The target is a GIY-YIG domain-containing protein from Micrococcales. Its site combines a helix bearing exposed nonpolar side chains with adjoining loops and a short stretch of strand, bordered by charged residues.

Target sequence: MMSARPRVISVRHGGIRPAGSWLYVWIDTADGSIAYVGATGFDPELRAYLHLTSQNPDHGRVRATVPDYEKRDFDVLSFELAEDVPRDQAKKLLIARLGEERHIETEDVGIEAVRSVIDPIVDAVEGYIGALRSVRPCPVAGNR

Starting binder sequence: QAYTAEEYDRETRAEMMEFTKATADNPELFEAMAAKVRDPDEREMLIRMYRNYRAYLKKYGPQ

The binder is a three-helix minibinder of 63 residues that covers target F42, L46, Y49 and L50. All structures and binding outcomes here are computed predictions, and none is measured experimentally. Each trial makes one or more swaps in the reference, the best design so far, which is initially the starting binder. Swaps always refer to binder residues.

## Trial 1: Y3Q+A14S

The Y3Q+A14S variant is predicted to bind about as tightly as the reference. Both positions lie in helix 1, and neither tyrosine nor glutamine at position 3 makes lasting contact with the target. Binder A14 only grazes target H59, whereas the serine hydroxyl forms a hydrogen bond to it. That bond brings no evident net gain, and neither swap is kept.

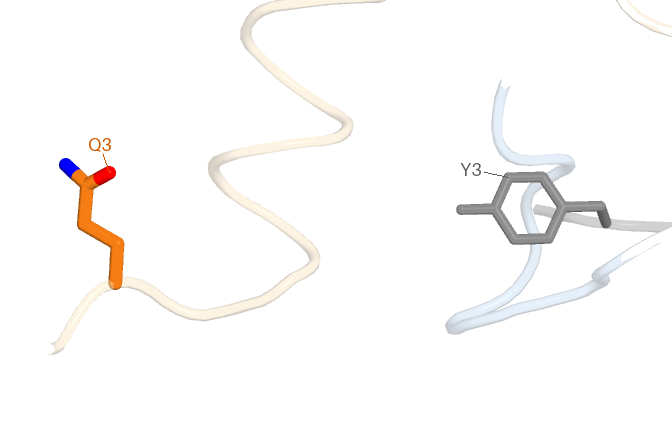
Y3Q is shown with the old side chain in gray and the new in orange; target residues, blue in the close-ups, are here too distant to be drawn. Here and below, any dashes link polar atoms that lie close in one sampled model; only those that persist from model to model count as bonds in the text.

## Trial 2: M16F

The M16F variant is expected to bind far less avidly than the reference. Binder M16, in helix 1, rests against target F42, and with phenylalanine the binder cannot be placed reliably. A flexible methionine probably fits around the target ring in a way that a rigid aromatic group cannot. M16 stays.

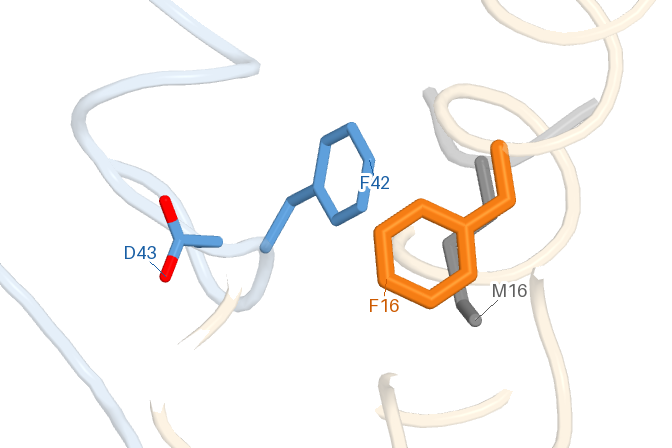
M16F is shown with target F42 and D43.

## Trial 3: M33K

Under M33K, predicted affinity for the target holds steady. Binder M33, in helix 2, lies against target L46 and Y49. Lysine keeps only the Y49 contact, presumably through its aliphatic stem. Packing of binder T23 on target Y49 and of binder K36 on target E45 also lapses, suggesting some tolerance along this edge. The swap is not adopted.

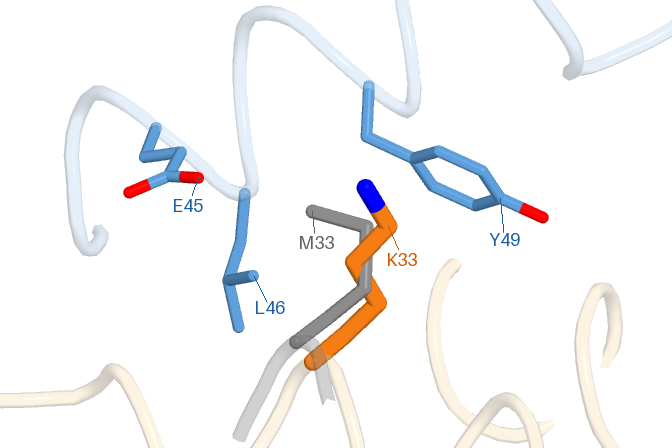
M33K is shown with target E45, L46 and Y49.

## Trial 4: T12Y

Where T12Y is made, the computed affinity falls sharply. The small binder T12, in helix 1, sits against target G41 and F42, and the variant has no dependable bound model. A glycine lets a partner come close to the backbone, which likely leaves too little room for tyrosine. T12 is retained.

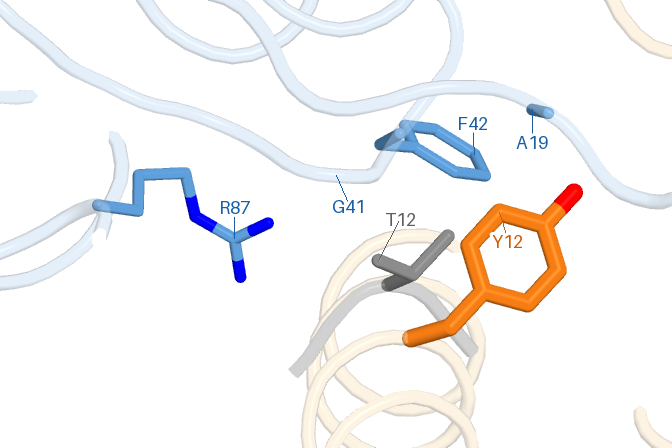
T12Y is shown with target A19, G41, F42 and R87.

## Trial 5: E7T+E18M

If E7T+E18M is made, binding is expected to be compromised. In helix 1, binder E7 has no stable target contact, while binder E18 lies against target L50, S54 and H59 and hydrogen-bonds to S54. The variant's placement is uncertain. Loss of the E18 carboxylate is a plausible cause, but this trial does not separate the swaps, and both are dropped.

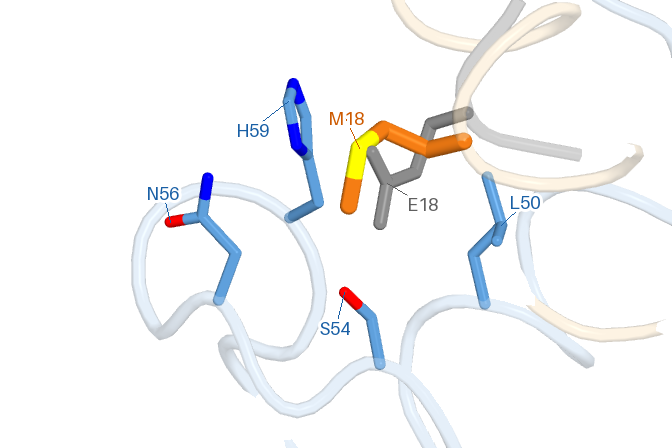
E18M is shown with target L50, S54, N56 and H59.

## Trial 6: M33F

When M33F is introduced into the reference, predicted binding declines. The methionine contacts with target L46 and Y49 give way to a poorly defined complex. Since lysine is tolerated here, a slender, flexible shape may matter more than hydrophobicity. The reference is unchanged.

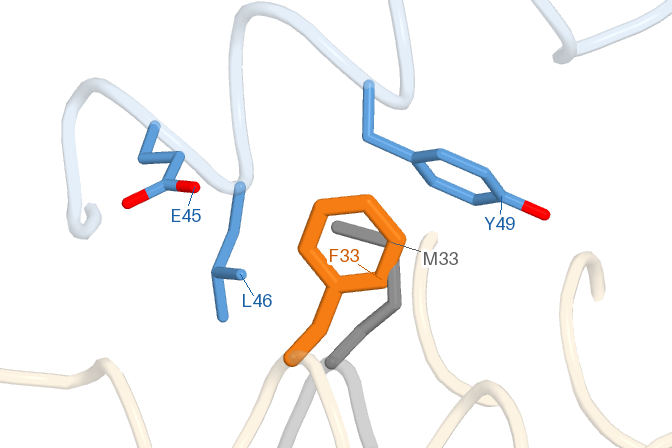
M33F is shown with target E45, L46 and Y49.

## Trial 7: Y8L

The complex with the Y8L variant is predicted to be about as tight as that with the reference. Binder Y8, in helix 1, leans on target P18, whereas leucine merely brushes target R87. Binder Y3 meanwhile gains contact with target D88. The ring's contact with proline appears dispensable or is offset by this gain. The swap is not kept.

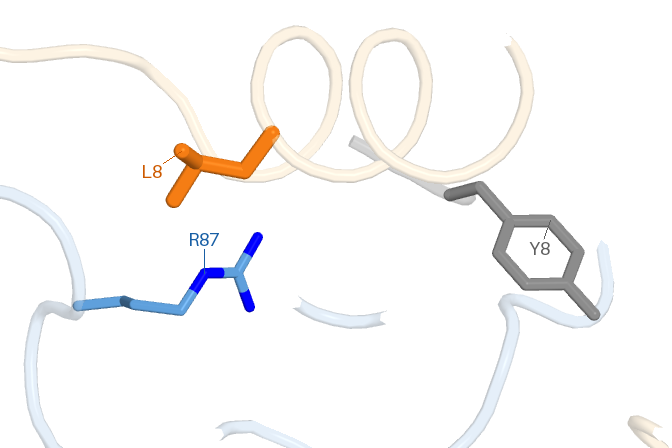
Y8L is shown with target R87.

## Trial 8: F19I

The F19I variant is expected to bind much less avidly than the reference. Binder F19 projects from helix 1 into the middle of the nonpolar patch, meeting target F42, L46, Y49 and L50. No reliable arrangement emerges with isoleucine, whose shorter, branched side chain probably cannot span this surface. F19 stays.

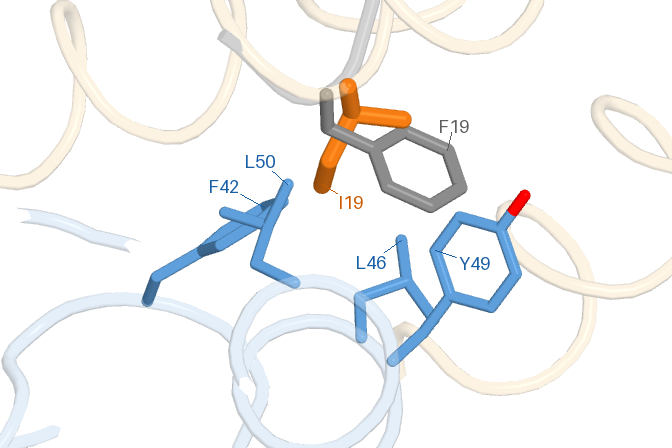
F19I is shown with target F42, L46, Y49 and L50.

## Trial 9: Y3I

Under Y3I, modelled affinity is essentially unchanged. Near the start of helix 1, neither side chain engages the target consistently. Together with the glutamine variant, this suggests that position 3 contributes little to binding. The reference stands.

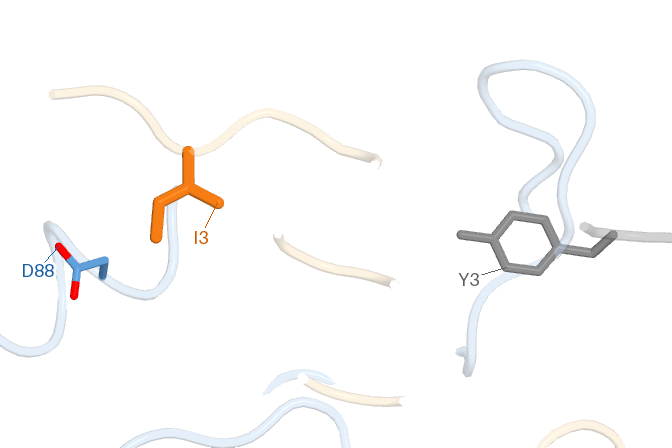
Y3I is shown with target D88.

## Trial 10: E18W+L29I

Where E18W+L29I is made, predicted affinity drops steeply. Tryptophan puts a bulky ring where binder E18 hydrogen-bonds to target S54, and isoleucine reshapes the helix 2 side chain that meets target Y49. The resulting complex is too uncertain to assign contacts. Either swap or both could be responsible, and neither is carried forward.

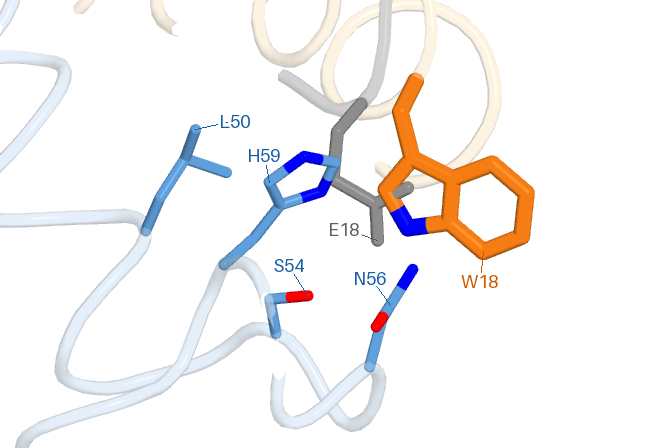
E18W is shown with target L50, S54, N56 and H59.

## Trial 11: E18Q

If E18Q is made, binding is predicted to be severely compromised. Glutamine keeps the size of glutamate and can still form hydrogen bonds, yet the binder no longer settles into a clear position. This isolated swap suggests that the charged carboxylate matters beside target S54 and H59, consistent with the variants containing methionine or tryptophan here. E18 is retained.

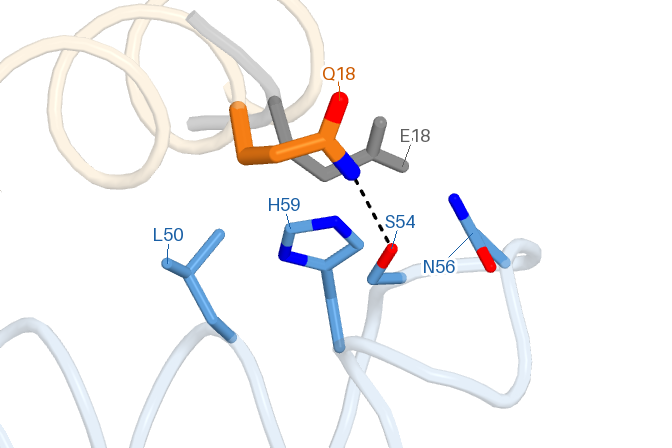
E18Q is shown with target L50, S54, N56 and H59.

## Trial 12: E7D+F19V

The E7D+F19V variant is expected to bind far less avidly than the reference. Aspartate shortens a side chain that lacks a regular target partner, while valine removes the ring covering the central nonpolar patch. The bound geometry is unresolved. By analogy with F19I, loss of the ring is the likelier cause, although E7D is not tested alone. Both swaps are discarded.

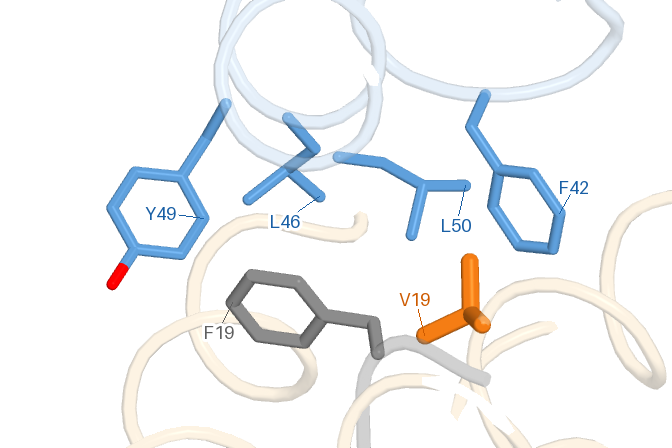
F19V is shown with target F42, L46, Y49 and L50.

## Trial 13: M33W

When M33W is introduced into the reference, computed binding declines greatly. Tryptophan replaces the methionine lying against target L46 and Y49, and no trustworthy complex results. The progression from lysine through phenylalanine to tryptophan suggests that rigid bulk increasingly crowds helix 2 against the target. M33 stays.

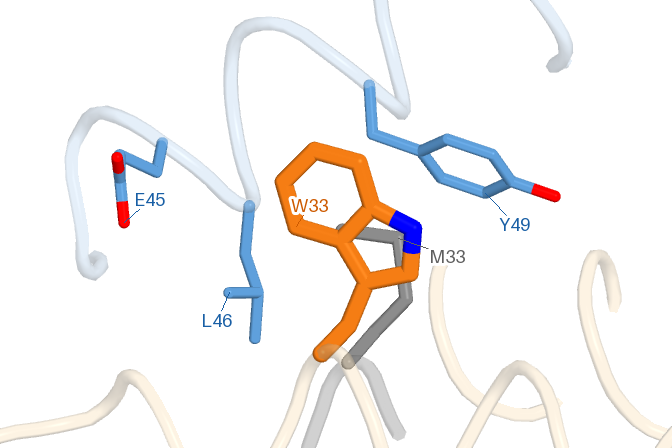
M33W is shown with target E45, L46 and Y49.

## Trial 14: K36R+L46A

The complex with the K36R+L46A variant is predicted to be much weaker than that with the reference. Binder K36, in helix 2, forms a salt bridge with target E45, and binder L46, in helix 3, touches target F42. The variant cannot be positioned with confidence. Arginine preserves the charge, whereas alanine removes nonpolar bulk, so L46A is the more suspect, but the effects are not separated. Neither is kept.

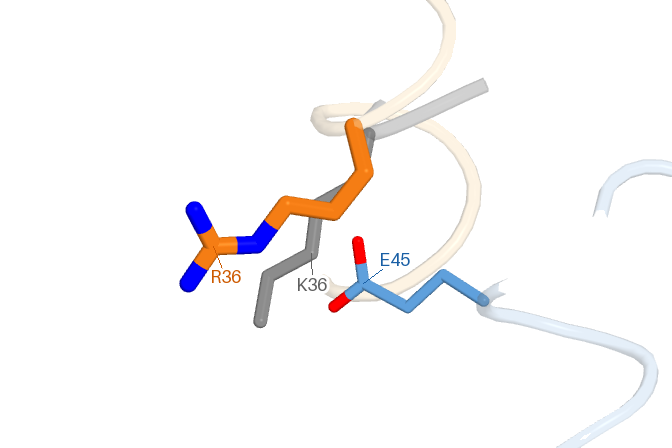
K36R is shown with target E45.

## Trial 15: A22V

Under A22V, predicted affinity for the target goes up greatly. Binder A22, in helix 1, scarcely reaches target Y49 and L50. Valine packs against both and against target S54, although binder T23 loses its contact with Y49. The added methyl groups probably fill a gap at the edge of the nonpolar patch. This variant becomes the reference.

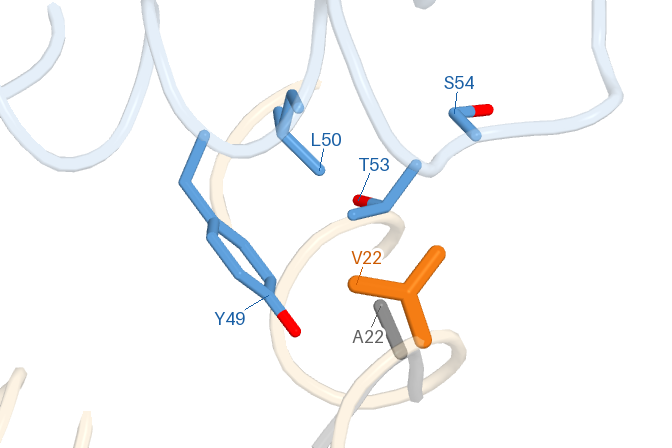
A22V is shown with target Y49, L50, T53 and S54.

## Trial 16: Y8F

Where Y8F is made, the modelled affinity is preserved. In the current reference, binder Y8 lies against target R17 and R87. Phenylalanine keeps these contacts and also reaches target G41, so the tyrosine hydroxyl seems to add little. The swap is not adopted.

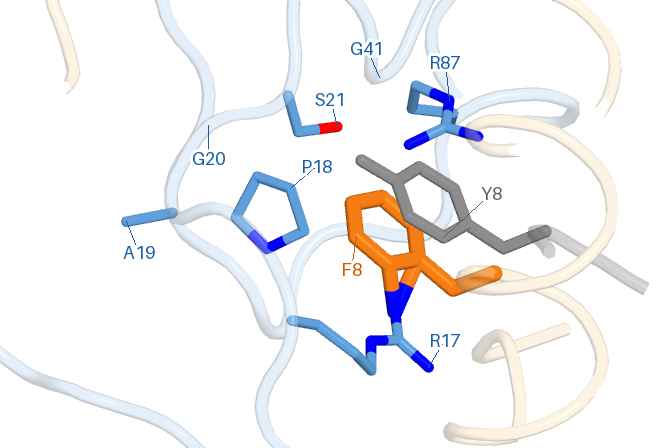
Y8F is shown with target R17, P18, G41, R87 and neighbouring residues.

## Trial 17: D9E

If D9E is made, binding is expected to be largely untouched. Either acid at this helix 1 position only skims target R17. Elsewhere, binder Y8 gains hydrogen bonds to the backbone of target R87 and D88, while binder V22 loses contact with target Y49. These shifts may be minor or may cancel. The reference stands.

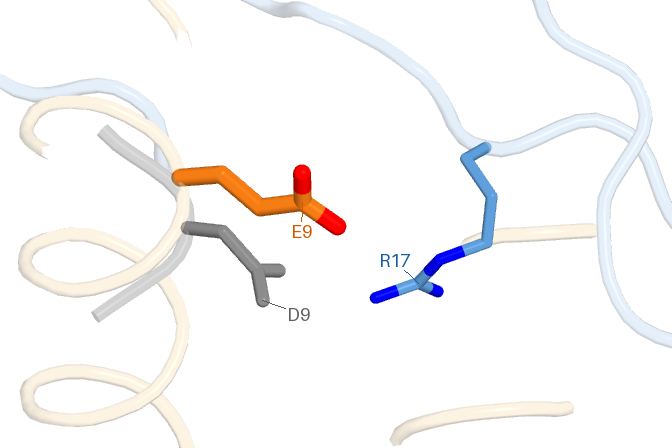
D9E is shown with target R17.

## Trial 18: Y8D+D41A

When Y8D+D41A is introduced into the reference, predicted binding improves. Position 8 exchanges aromatic packing on target R17 and R87 for packing and a salt bridge with R87. In helix 3, binder D41 has no persistent partner, whereas alanine meets the nonpolar target I16.

Binder D9 also gains a salt bridge with target R17, and binder E42 gains packing against target P18 and F42. In exchange, binder E11 loses its bridge to target R87, and binder V22 and L29 lose contact with target Y49. Better charge pairing, the new nonpolar contact or both may explain the gain. Both swaps enter the reference.

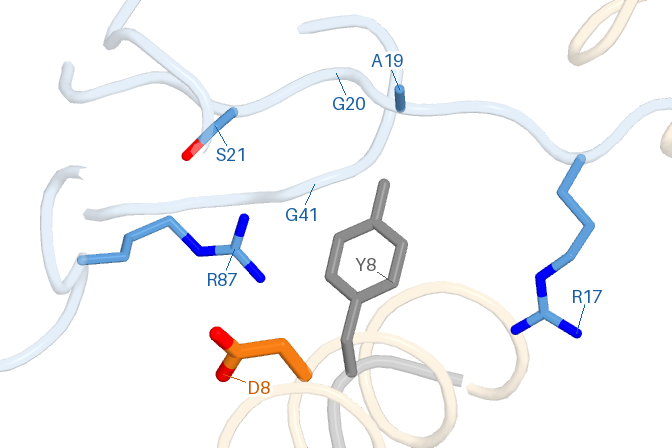
Y8D is shown with target R17, A19, G41, R87 and neighbouring residues.

## Trial 19: E42Q

The complex with the E42Q variant is predicted to be tighter than that with the reference. Binder E42, in helix 3, hydrogen-bonds to the backbone of target D43 but holds its negative charge near that residue's carboxylate. Glutamine keeps this bond and the packing on target F42, gives up target P18 and adds a bond to the backbone of target G41. Binder D39 gains packing and a backbone hydrogen bond with target A19. The neutral amide probably relieves repulsion while supplying a hydrogen bond donor. The swap is kept.

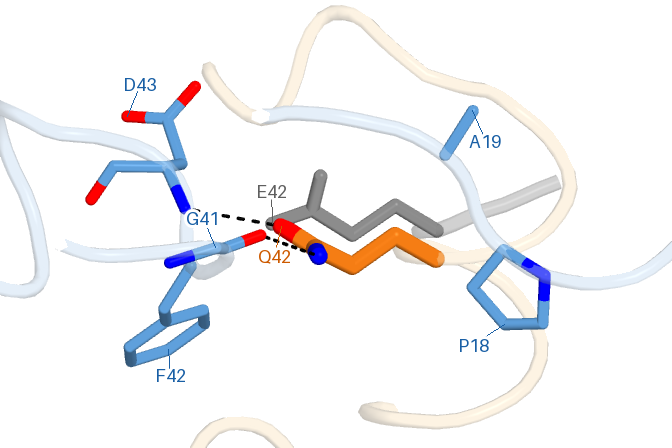
E42Q is shown with target P18, A19, G41, F42 and D43.

## The resulting design

The best design in the series carries Y8D+A22V+D41A+E42Q. It is predicted to bind far better than the starting binder, and its interface is modelled with confidence.

Final binder sequence: QAYTAEEDDRETRAEMMEFTKVTADNPELFEAMAAKVRDPAQREMLIRMYRNYRAYLKKYGPQ

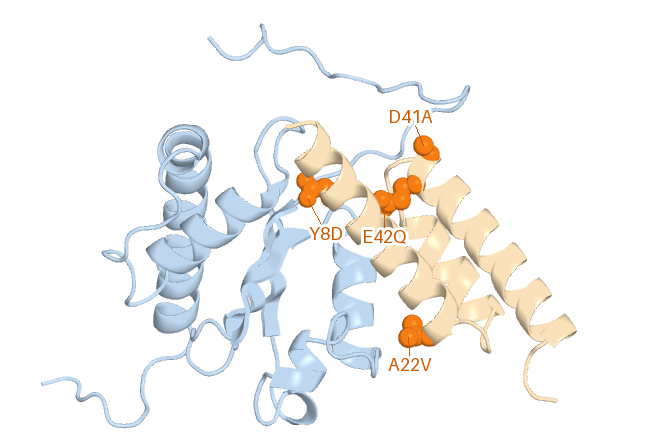
The whole final complex is shown with the target in pale blue, the binder in pale orange and the side chains that differ from the start as orange spheres.

## What the target wants from a binder

The predictions favor a closely fitted nonpolar core over target F42, L46, Y49 and L50. On the binder, this means an aromatic F19 at the center, a compact T12, a flexible M16, a slender side chain at position 33 and valine at position 22. Binder L46 adjoins this core, although its contribution is not isolated.

Around the core, they favor matched polar groups: the binder E18 carboxylate beside target S54 and H59, and a neutral amide at binder position 42 beside target D43. Binder D8 near target R87 and binder A41 near target I16 are favored as a pair. Salt bridges from binder E15 to target R47 and from binder K36 to target E45 are present in the final model but are not tested individually. Position 3 appears permissive.

The predictions argue against aromatic rings at binder positions 12, 16 and 33, smaller branched side chains at 19, loss of the carboxylate at 18 and a negative charge at 42.